User: The target is a carrier domain-containing protein from Actinomycetes.

Target sequence: MSGIPDHRDEVLQQLTEYIRREIIREADAGGAVELTPDSPLLEWGILNSLNTVRLLAFLRDEWSAVVPPVHITGRHFRDLNSITDLVLSLPRS

Starting nanobody binder, numbered sequentially: EVQLVESGGGVVQPGGSLRLSCVASRITVSRHHMAWYRQTPGNQRDWLATIYSDGSTHYADSVKGRFTVSRDNAKNTVYLQMNSLRPEDTALYYCRDGDDGYWGQGTLVTVSS

This is the structural model for those sequences.
């Protein structure tokens, strides 16, 4: 169990892999979804209230990163870049 | 187009100090969470510090106690005060608007004797 990496590309890559594997579930869907760091996850319906809770659990379990409720916003969760910026800025333990 | 312009980089001896500036246009820095990153050749950009719109600040462990992020809202500028500089702090330093996803062009800091 490690804390949040300071390496931006590492955080972005791990979040992208999680979204592809656990939220989109590309293995079950029979193909890859084209996803860029700016793809609008909320607008496209990839993230919703239920699977955002799953994402928050991943952050807690993987990085001991707890997102304050005030930061659980559409702006912060709009796309992978925004989620990456939020996670990197969280307090280190 | 949002523009972020870093300045204040230079050459400094170990133990020295520098203050970096990031002047923003077309955004109001006090309404955004603004961050500093740095990058060495062949490596990714590493997060250093963030100042939120409410003025609260957070730091990477590697710089905590040595670096301070602040802002001057009248000048629409974010600062990074770097103290007790070490050779491993040598890097290109970037300002980032975390709300809109913009980067500055970077300012070079070299710490060497």
């Amino acid at each position: 169990m490690s804390g949040i990496p300071d390496h931006r590309d590492e955080v972005l890559q791990q979040l992208t892999e999680y979204i592809r594997r656990e939220i989109i579930r590309e293995a079950d869907a029979g193909g890859a979804v084209e996803l860029t760091p700016d793809s609008p996850l909320l607008e496209w319906g990839i993230l919703n209230s239920l699977n955002t809770v799953r994402l928050l659990a991943f952050l807690r379990d993987e990085w001991s990163a707890v997102v304050p409720p005030v930061h659980i916003t559409g702006r912060h969760f709009r796309d992978l870049n925004s989620i990456t910026d939020l996670v990197l800025s969280l307090p280190r333990s | 187009e949002v523009q972020l312009v870093e300045s204040g980089g230079g050459v400094v001896q170990p133990g020295g100090s520098l203050r970096l500036s990031c002047v923003a246009s077309r955004i109001t820095v006090s309404r955004h969470h603004m961050a500093w990153y740095r990058q060495t050749p062949g490596n990714q950009r590493d997060w250093l510090a963030t100042i939120y719109s409410d003025g609260s600040t957070h730091y990477a462990d590697s710089v905590k106690g040595r670096f301070t992020v602040s802002r001057d809202n009248a000048k629409n500028t974010v600062y990074l005060q770097m103290n007790s500089l070490r050779p491993e702090d040598t890097a290109l330093y970037y300002c980032r608007d975390g709300d809109d996803g913009y980067w500055g062009q970077g300012t070079l800091v070299t710490v060497s004797s």

All structures here are computed, and any gain, loss or preservation of binding is predicted rather than measured.

Tell me whether H32K+D99N affects how the binder binds the target.

Expert: It seems to: predicted binding weakens greatly. In the parent, the best design so far, H32 in CDR1 has no stable target contact, while D99 in CDR3 rests against target R75. Removing a negative charge beside that arginine may hurt, but the mutant has no reliable pose to check.

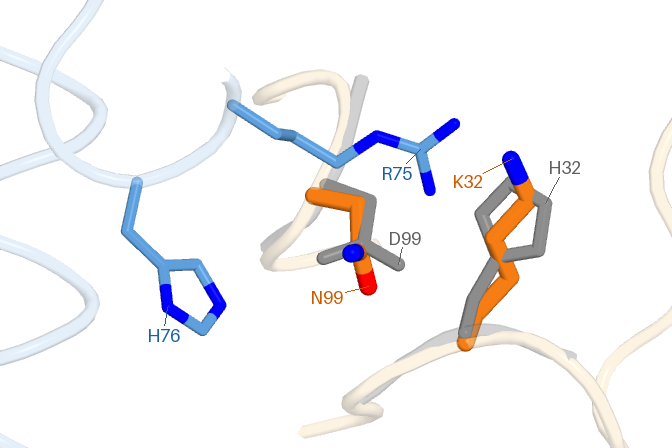
H32K+D99N overlaid on the parent's pose near target R75 and H76, with old side chains gray, new ones orange and target residues blue. Dashes in these pictures mark polar contacts in a single prediction; the text follows the consensus of the predictions, so the two can differ.

User: Where does T50A+G98S stand relative to the parent?

Expert: Far behind in the prediction, with no dependable pose. The binder's T50, in CDR2, hydrogen-bonds to target S89, which alanine's side chain cannot do. Its G98, in CDR3, only grazes target D85. Either swap could be responsible.

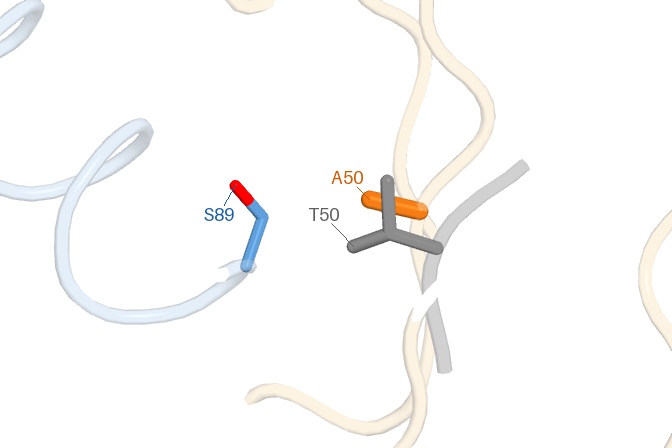
T50A beside target S89.

User: Would you expect R96H+G98Y to help the binder engage the target?

Expert: No, it should hinder engagement severely, and no convincing pose emerges. R96 in CDR3 forms a salt bridge with target D85, despite lying near the positive target R8. Histidine is shorter and mostly neutral, and tyrosine at 98 may crowd the same patch.

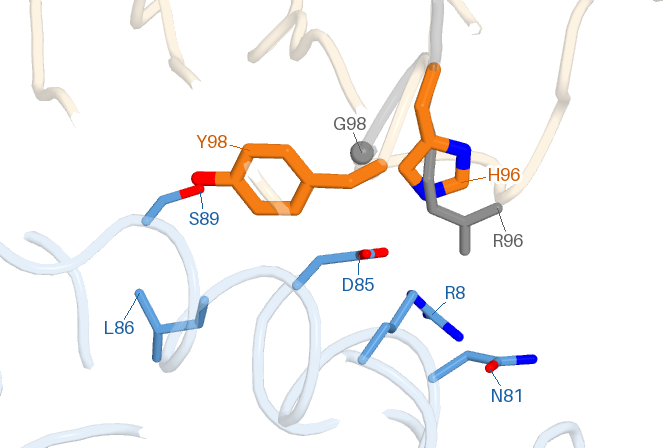
R96H+G98Y overlaid on the parent's pose near target R8 and D85.

User: What happens to binding with Y59W+R96N?

Expert: It likely drops sharply. Y59 in CDR2 only brushes target R92, so I suspect the neutral asparagine at 96, which cannot form the salt bridge to target D85. The mutant's placement is too uncertain to confirm this.

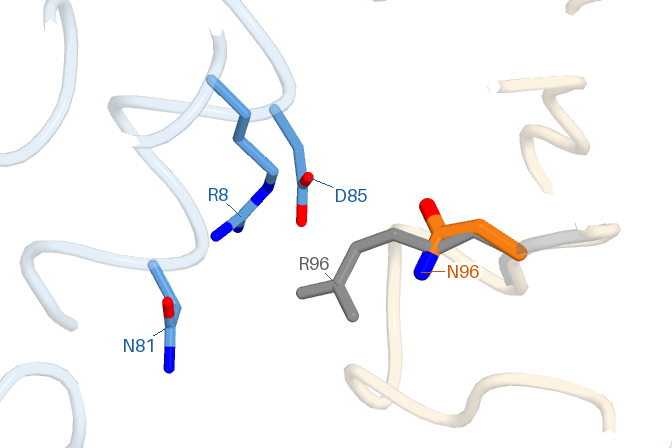
R96N overlaid on the parent's pose near target R8, N81 and D85.

User: Would Y52D+R96E make the binder better?

Expert: Probably not; it looks far worse, with no trustworthy pose. Y52 in CDR2 lies against target H71 and S89 and hydrogen-bonds to the S89 backbone. Aspartate gives up that ring, while glutamate at 96 would face target D85 with a like charge.

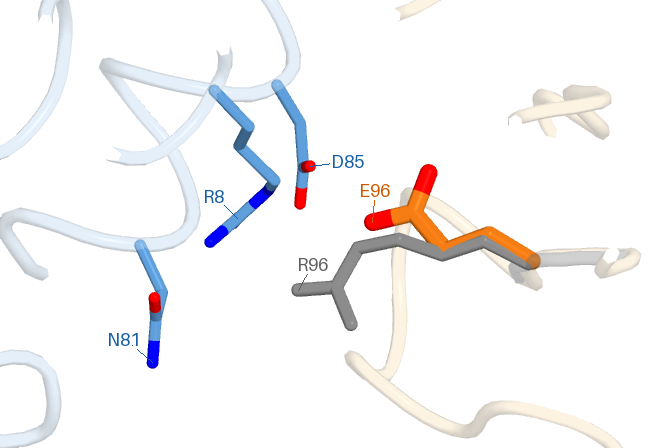
R96E overlaid on the parent's pose near target R8, N81 and D85.

User: Does Y52R+R96K affect binding?

Expert: It seems to: computed binding weakens drastically, and the pose is unresolved. Lysine keeps the charge at 96 but lacks arginine's flat, branched tip, which may matter for target D85. Arginine at 52 may also fit poorly where the ring sits.

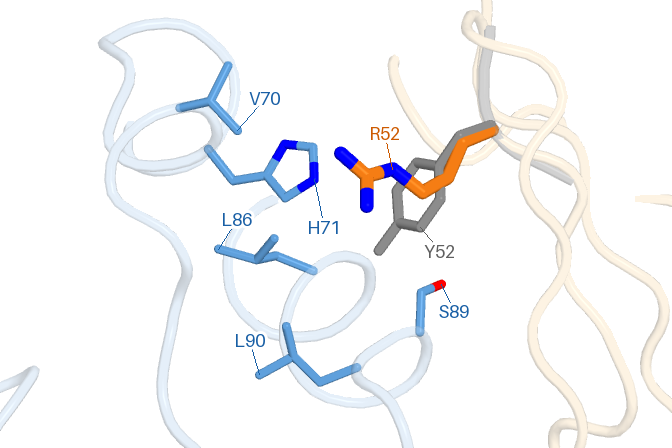
Y52R overlaid on the parent's pose near target H71, L86 and S89.

User: How does Y52N+R96T compare with the parent?

Expert: It is predicted to trail far behind and finds no clear pose. Both new side chains are smaller and neutral, so the binder plausibly loses its ring against target H71 and its salt bridge to target D85 together.

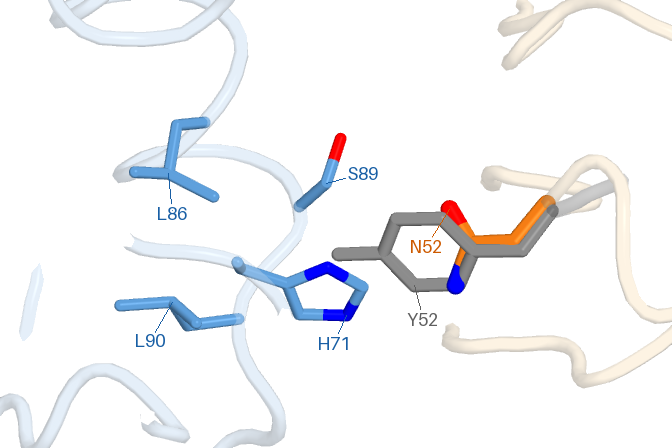
Y52N overlaid on the parent's pose near target H71, L86 and S89.

User: Should Y52F+D99R help engagement?

Expert: No, it should hinder it greatly. Phenylalanine keeps the ring but drops the hydroxyl that can bond to target S89, and arginine at 99 would put a positive charge beside target R75. Repulsion is plausible, though there is no credible pose to inspect.

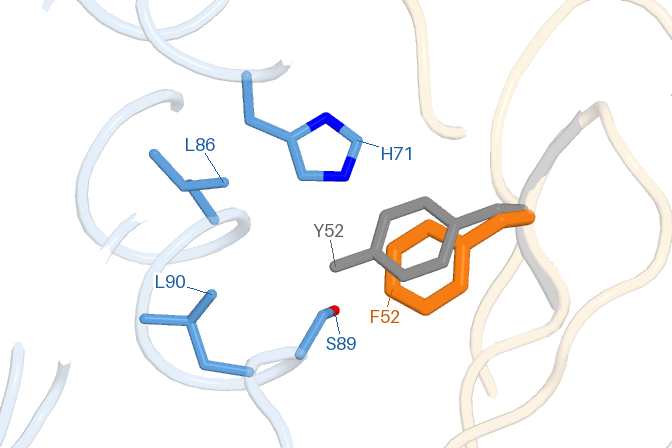
Y52F overlaid on the parent's pose near target H71, L86 and S89.

User: What does H33D+G98S do to binding?

Expert: It likely goes up, and this mutant becomes the parent. H33 in CDR1 only skims target H76, D85 and S89, whereas D33 hydrogen-bonds to H76. The binder's S98 settles against target D85, which glycine hardly reaches. Either or both may help. Since serine is acceptable here, T50A looks the likelier cause of the T50A+G98S loss.

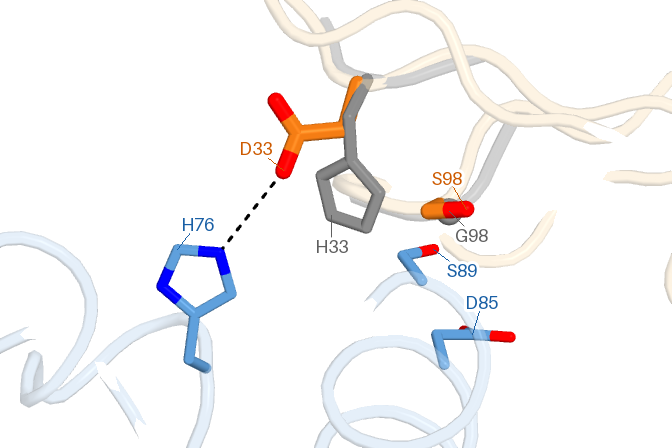
H33D+G98S with target H76, D85 and S89.

User: Would Y59R+R96K improve on this parent?

Expert: Probably not; it looks much worse and cannot be placed reliably. Y59 has little contact to lose, although arginine there might repel target R92. With lysine at 96 again in a poor mutant, charge alone may not be enough for target D85.

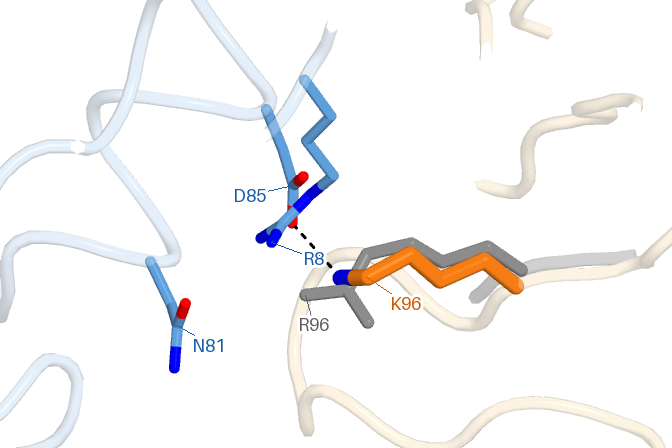
R96K near target R8, N81 and D85.

User: Tell me whether T50E+S98N affects binding.

Expert: It seems to: predicted binding weakens greatly, and the binder sits differently. T50's hydrogen bond to target S89 is gone, and E50 only grazes target G74 and R75. N98 lies against target T73 instead of D85. The larger side chains may not fit the original arrangement.

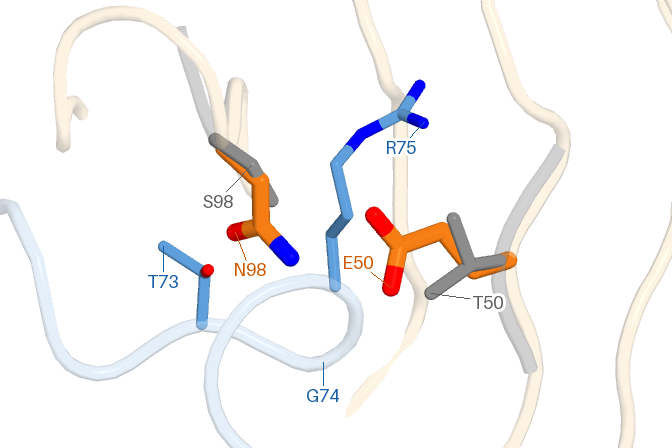
T50E+S98N near target T73, G74 and R75, with the parent overlaid on the new pose.

User: Where does R31S+S56L stand against the parent?

Expert: Ahead, by the prediction, so both swaps are carried forward. Neither position 31 in CDR1 nor 56 in CDR2 holds a lasting target contact before or after, so the contacts don't explain the gain.

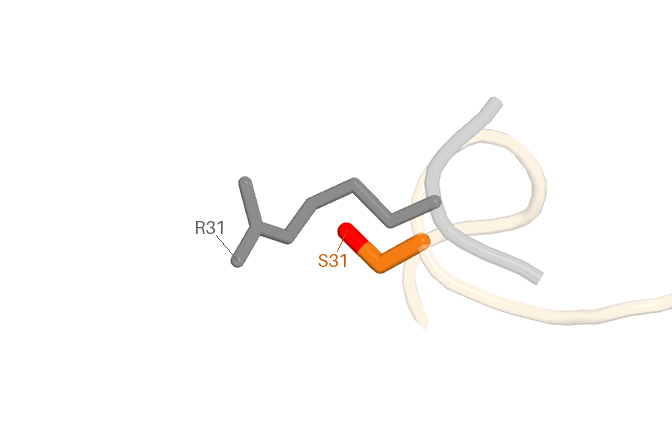
R31S, with no target residue close enough to draw.

User: Would you expect D33Y+Y52V to help?

Expert: No, it should hurt badly, leaving no dependable pose. In the current parent, D33 forms a salt bridge with target R75 as well as its hydrogen bond to target H76. Tyrosine removes that charge, and valine at 52 is probably too short to replace the ring against target H71.

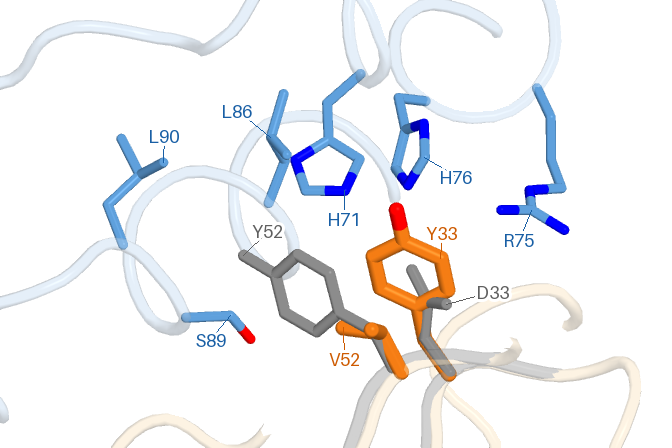
D33Y+Y52V overlaid on the parent's pose near target H71, R75, H76 and S89.

User: What happens to binding with Y52F+Y59N?

Expert: It likely rises, making this the new parent. F52 gives up the hydrogen bond to the target S89 backbone, but stays against target H71 and S89 and adds target L86, a good partner for a nonpolar ring. N59 loses tyrosine's faint touch on target R92. Neither swap can claim the gain alone, but D99R now looks the likelier problem in Y52F+D99R.

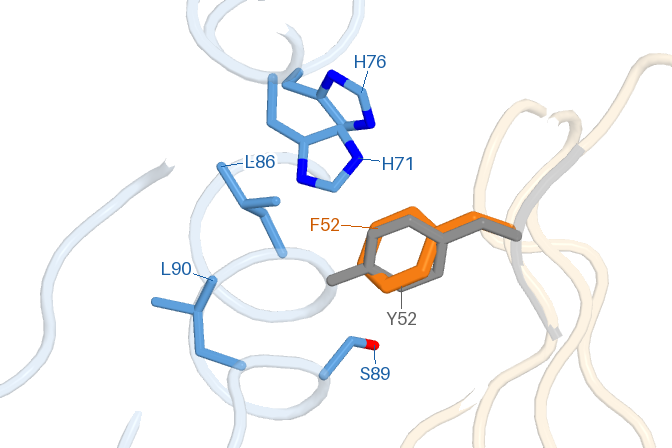
Y52F with target H71, L86 and S89.

User: Would F52E+D54E make the binder better?

Expert: Probably not; it looks far worse. E52 hydrogen-bonds to target H71 but loses the ring's packing on H71, L86 and S89, suggesting this patch prefers a nonpolar surface. In CDR2, E54 loses aspartate's slight contact with target H71. The binder's H58 gains contact with target S89, but its D33 no longer bonds to target H76.

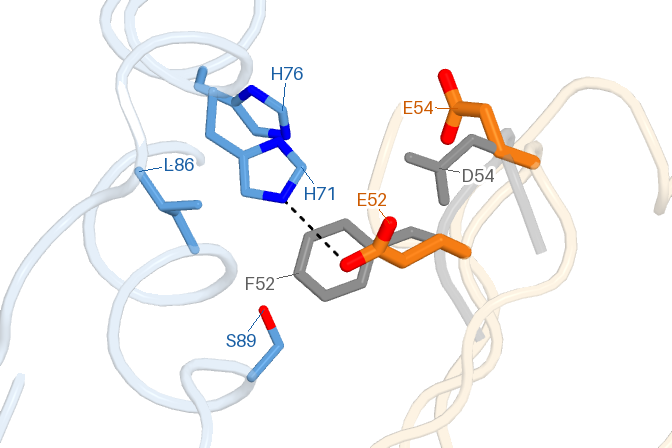
F52E+D54E with target H71, H76, L86 and S89.

User: Does F52Y+D99P affect binding?

Expert: It seems to: modelled binding weakens. Y52 hydrogen-bonds to target S89 and its backbone but leaves target L86. P99 keeps the contact with target R75 and the backbone hydrogen bond to target R78, but loses the R75 salt bridge that D99 makes in this parent. The binder's H58 and S98 gain hydrogen bonds to the target's S89 backbone and D85, respectively, while T50 loses its bond to S89. The new bonds apparently do not repay these losses.

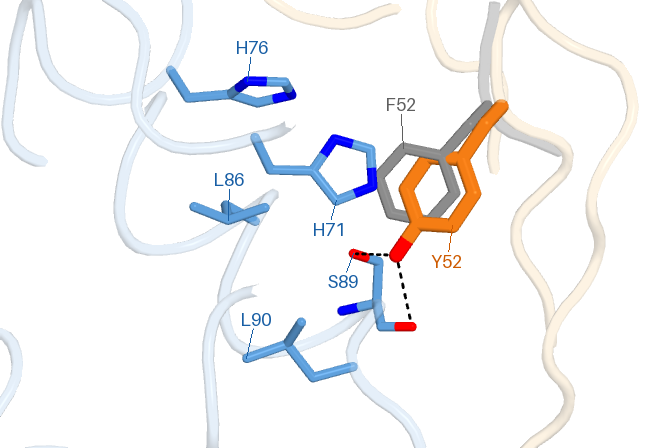
F52Y with target H71, L86 and S89.

User: How does R96F+S98Q stand relative to the parent?

Expert: Far behind, as computed, and without a convincing pose. Both R96 and S98 lie against target D85 in the parent. Phenylalanine cannot form the salt bridge, and glutamine may be too large for serine's place.

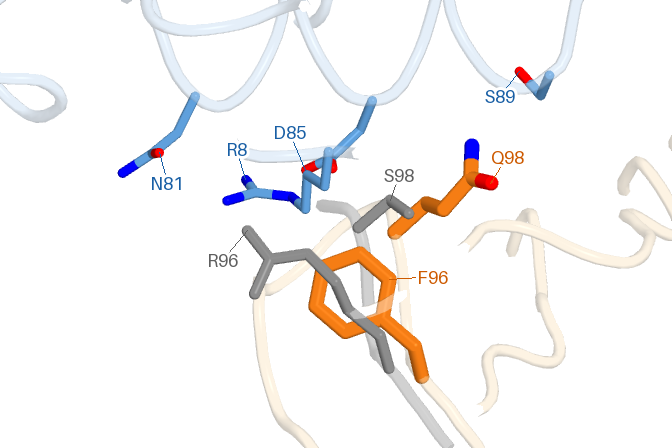
R96F+S98Q overlaid on the parent's pose near target R8, D85 and S89.

User: Which design is best overall, and what does this target want?

Expert: The best carries R31S+H33D+Y52F+S56L+Y59N+G98S. It is predicted to bind far better than the start, with a confidently modelled interface.

Its sequence is: EVQLVESGGGVVQPGGSLRLSCVASRITVSSHDMAWYRQTPGNQRDWLATIFSDGLTHNADSVKGRFTVSRDNAKNTVYLQMNSLRPEDTALYYCRDSDDGYWGQGTLVTVSS

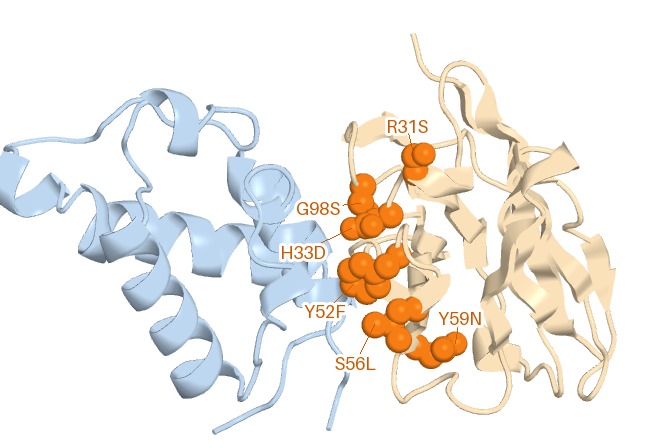
The whole final complex, with the target pale blue, the binder pale orange and side chains that differ from the start as orange spheres.

The predictions favor arginine at binder position 96, paired with target D85, and a small serine at 98. Every mutant replacing R96 fares far worse, even with lysine, though each also carries another swap. They favor aspartates at binder positions 33 and 99 around target R75, with D33 also bonding to target H76. Binder position 50 suits threonine against target S89, and 52 suits an aromatic ring, with phenylalanine reaching target H71, L86 and S89.

The binder's framework, unchanged throughout, supplies much of the remaining interface. Its Y37, W47 and W103 pack against a target surface including R8, L88 and R92, while its Q44 through W47 hydrogen-bond along the target's D6 to E10.

The predictions argue against replacing R96 or T50, removing the negative charges near target R75, or putting small or charged side chains at binder position 52. Because the swaps all come in pairs, these single-position preferences remain inferences.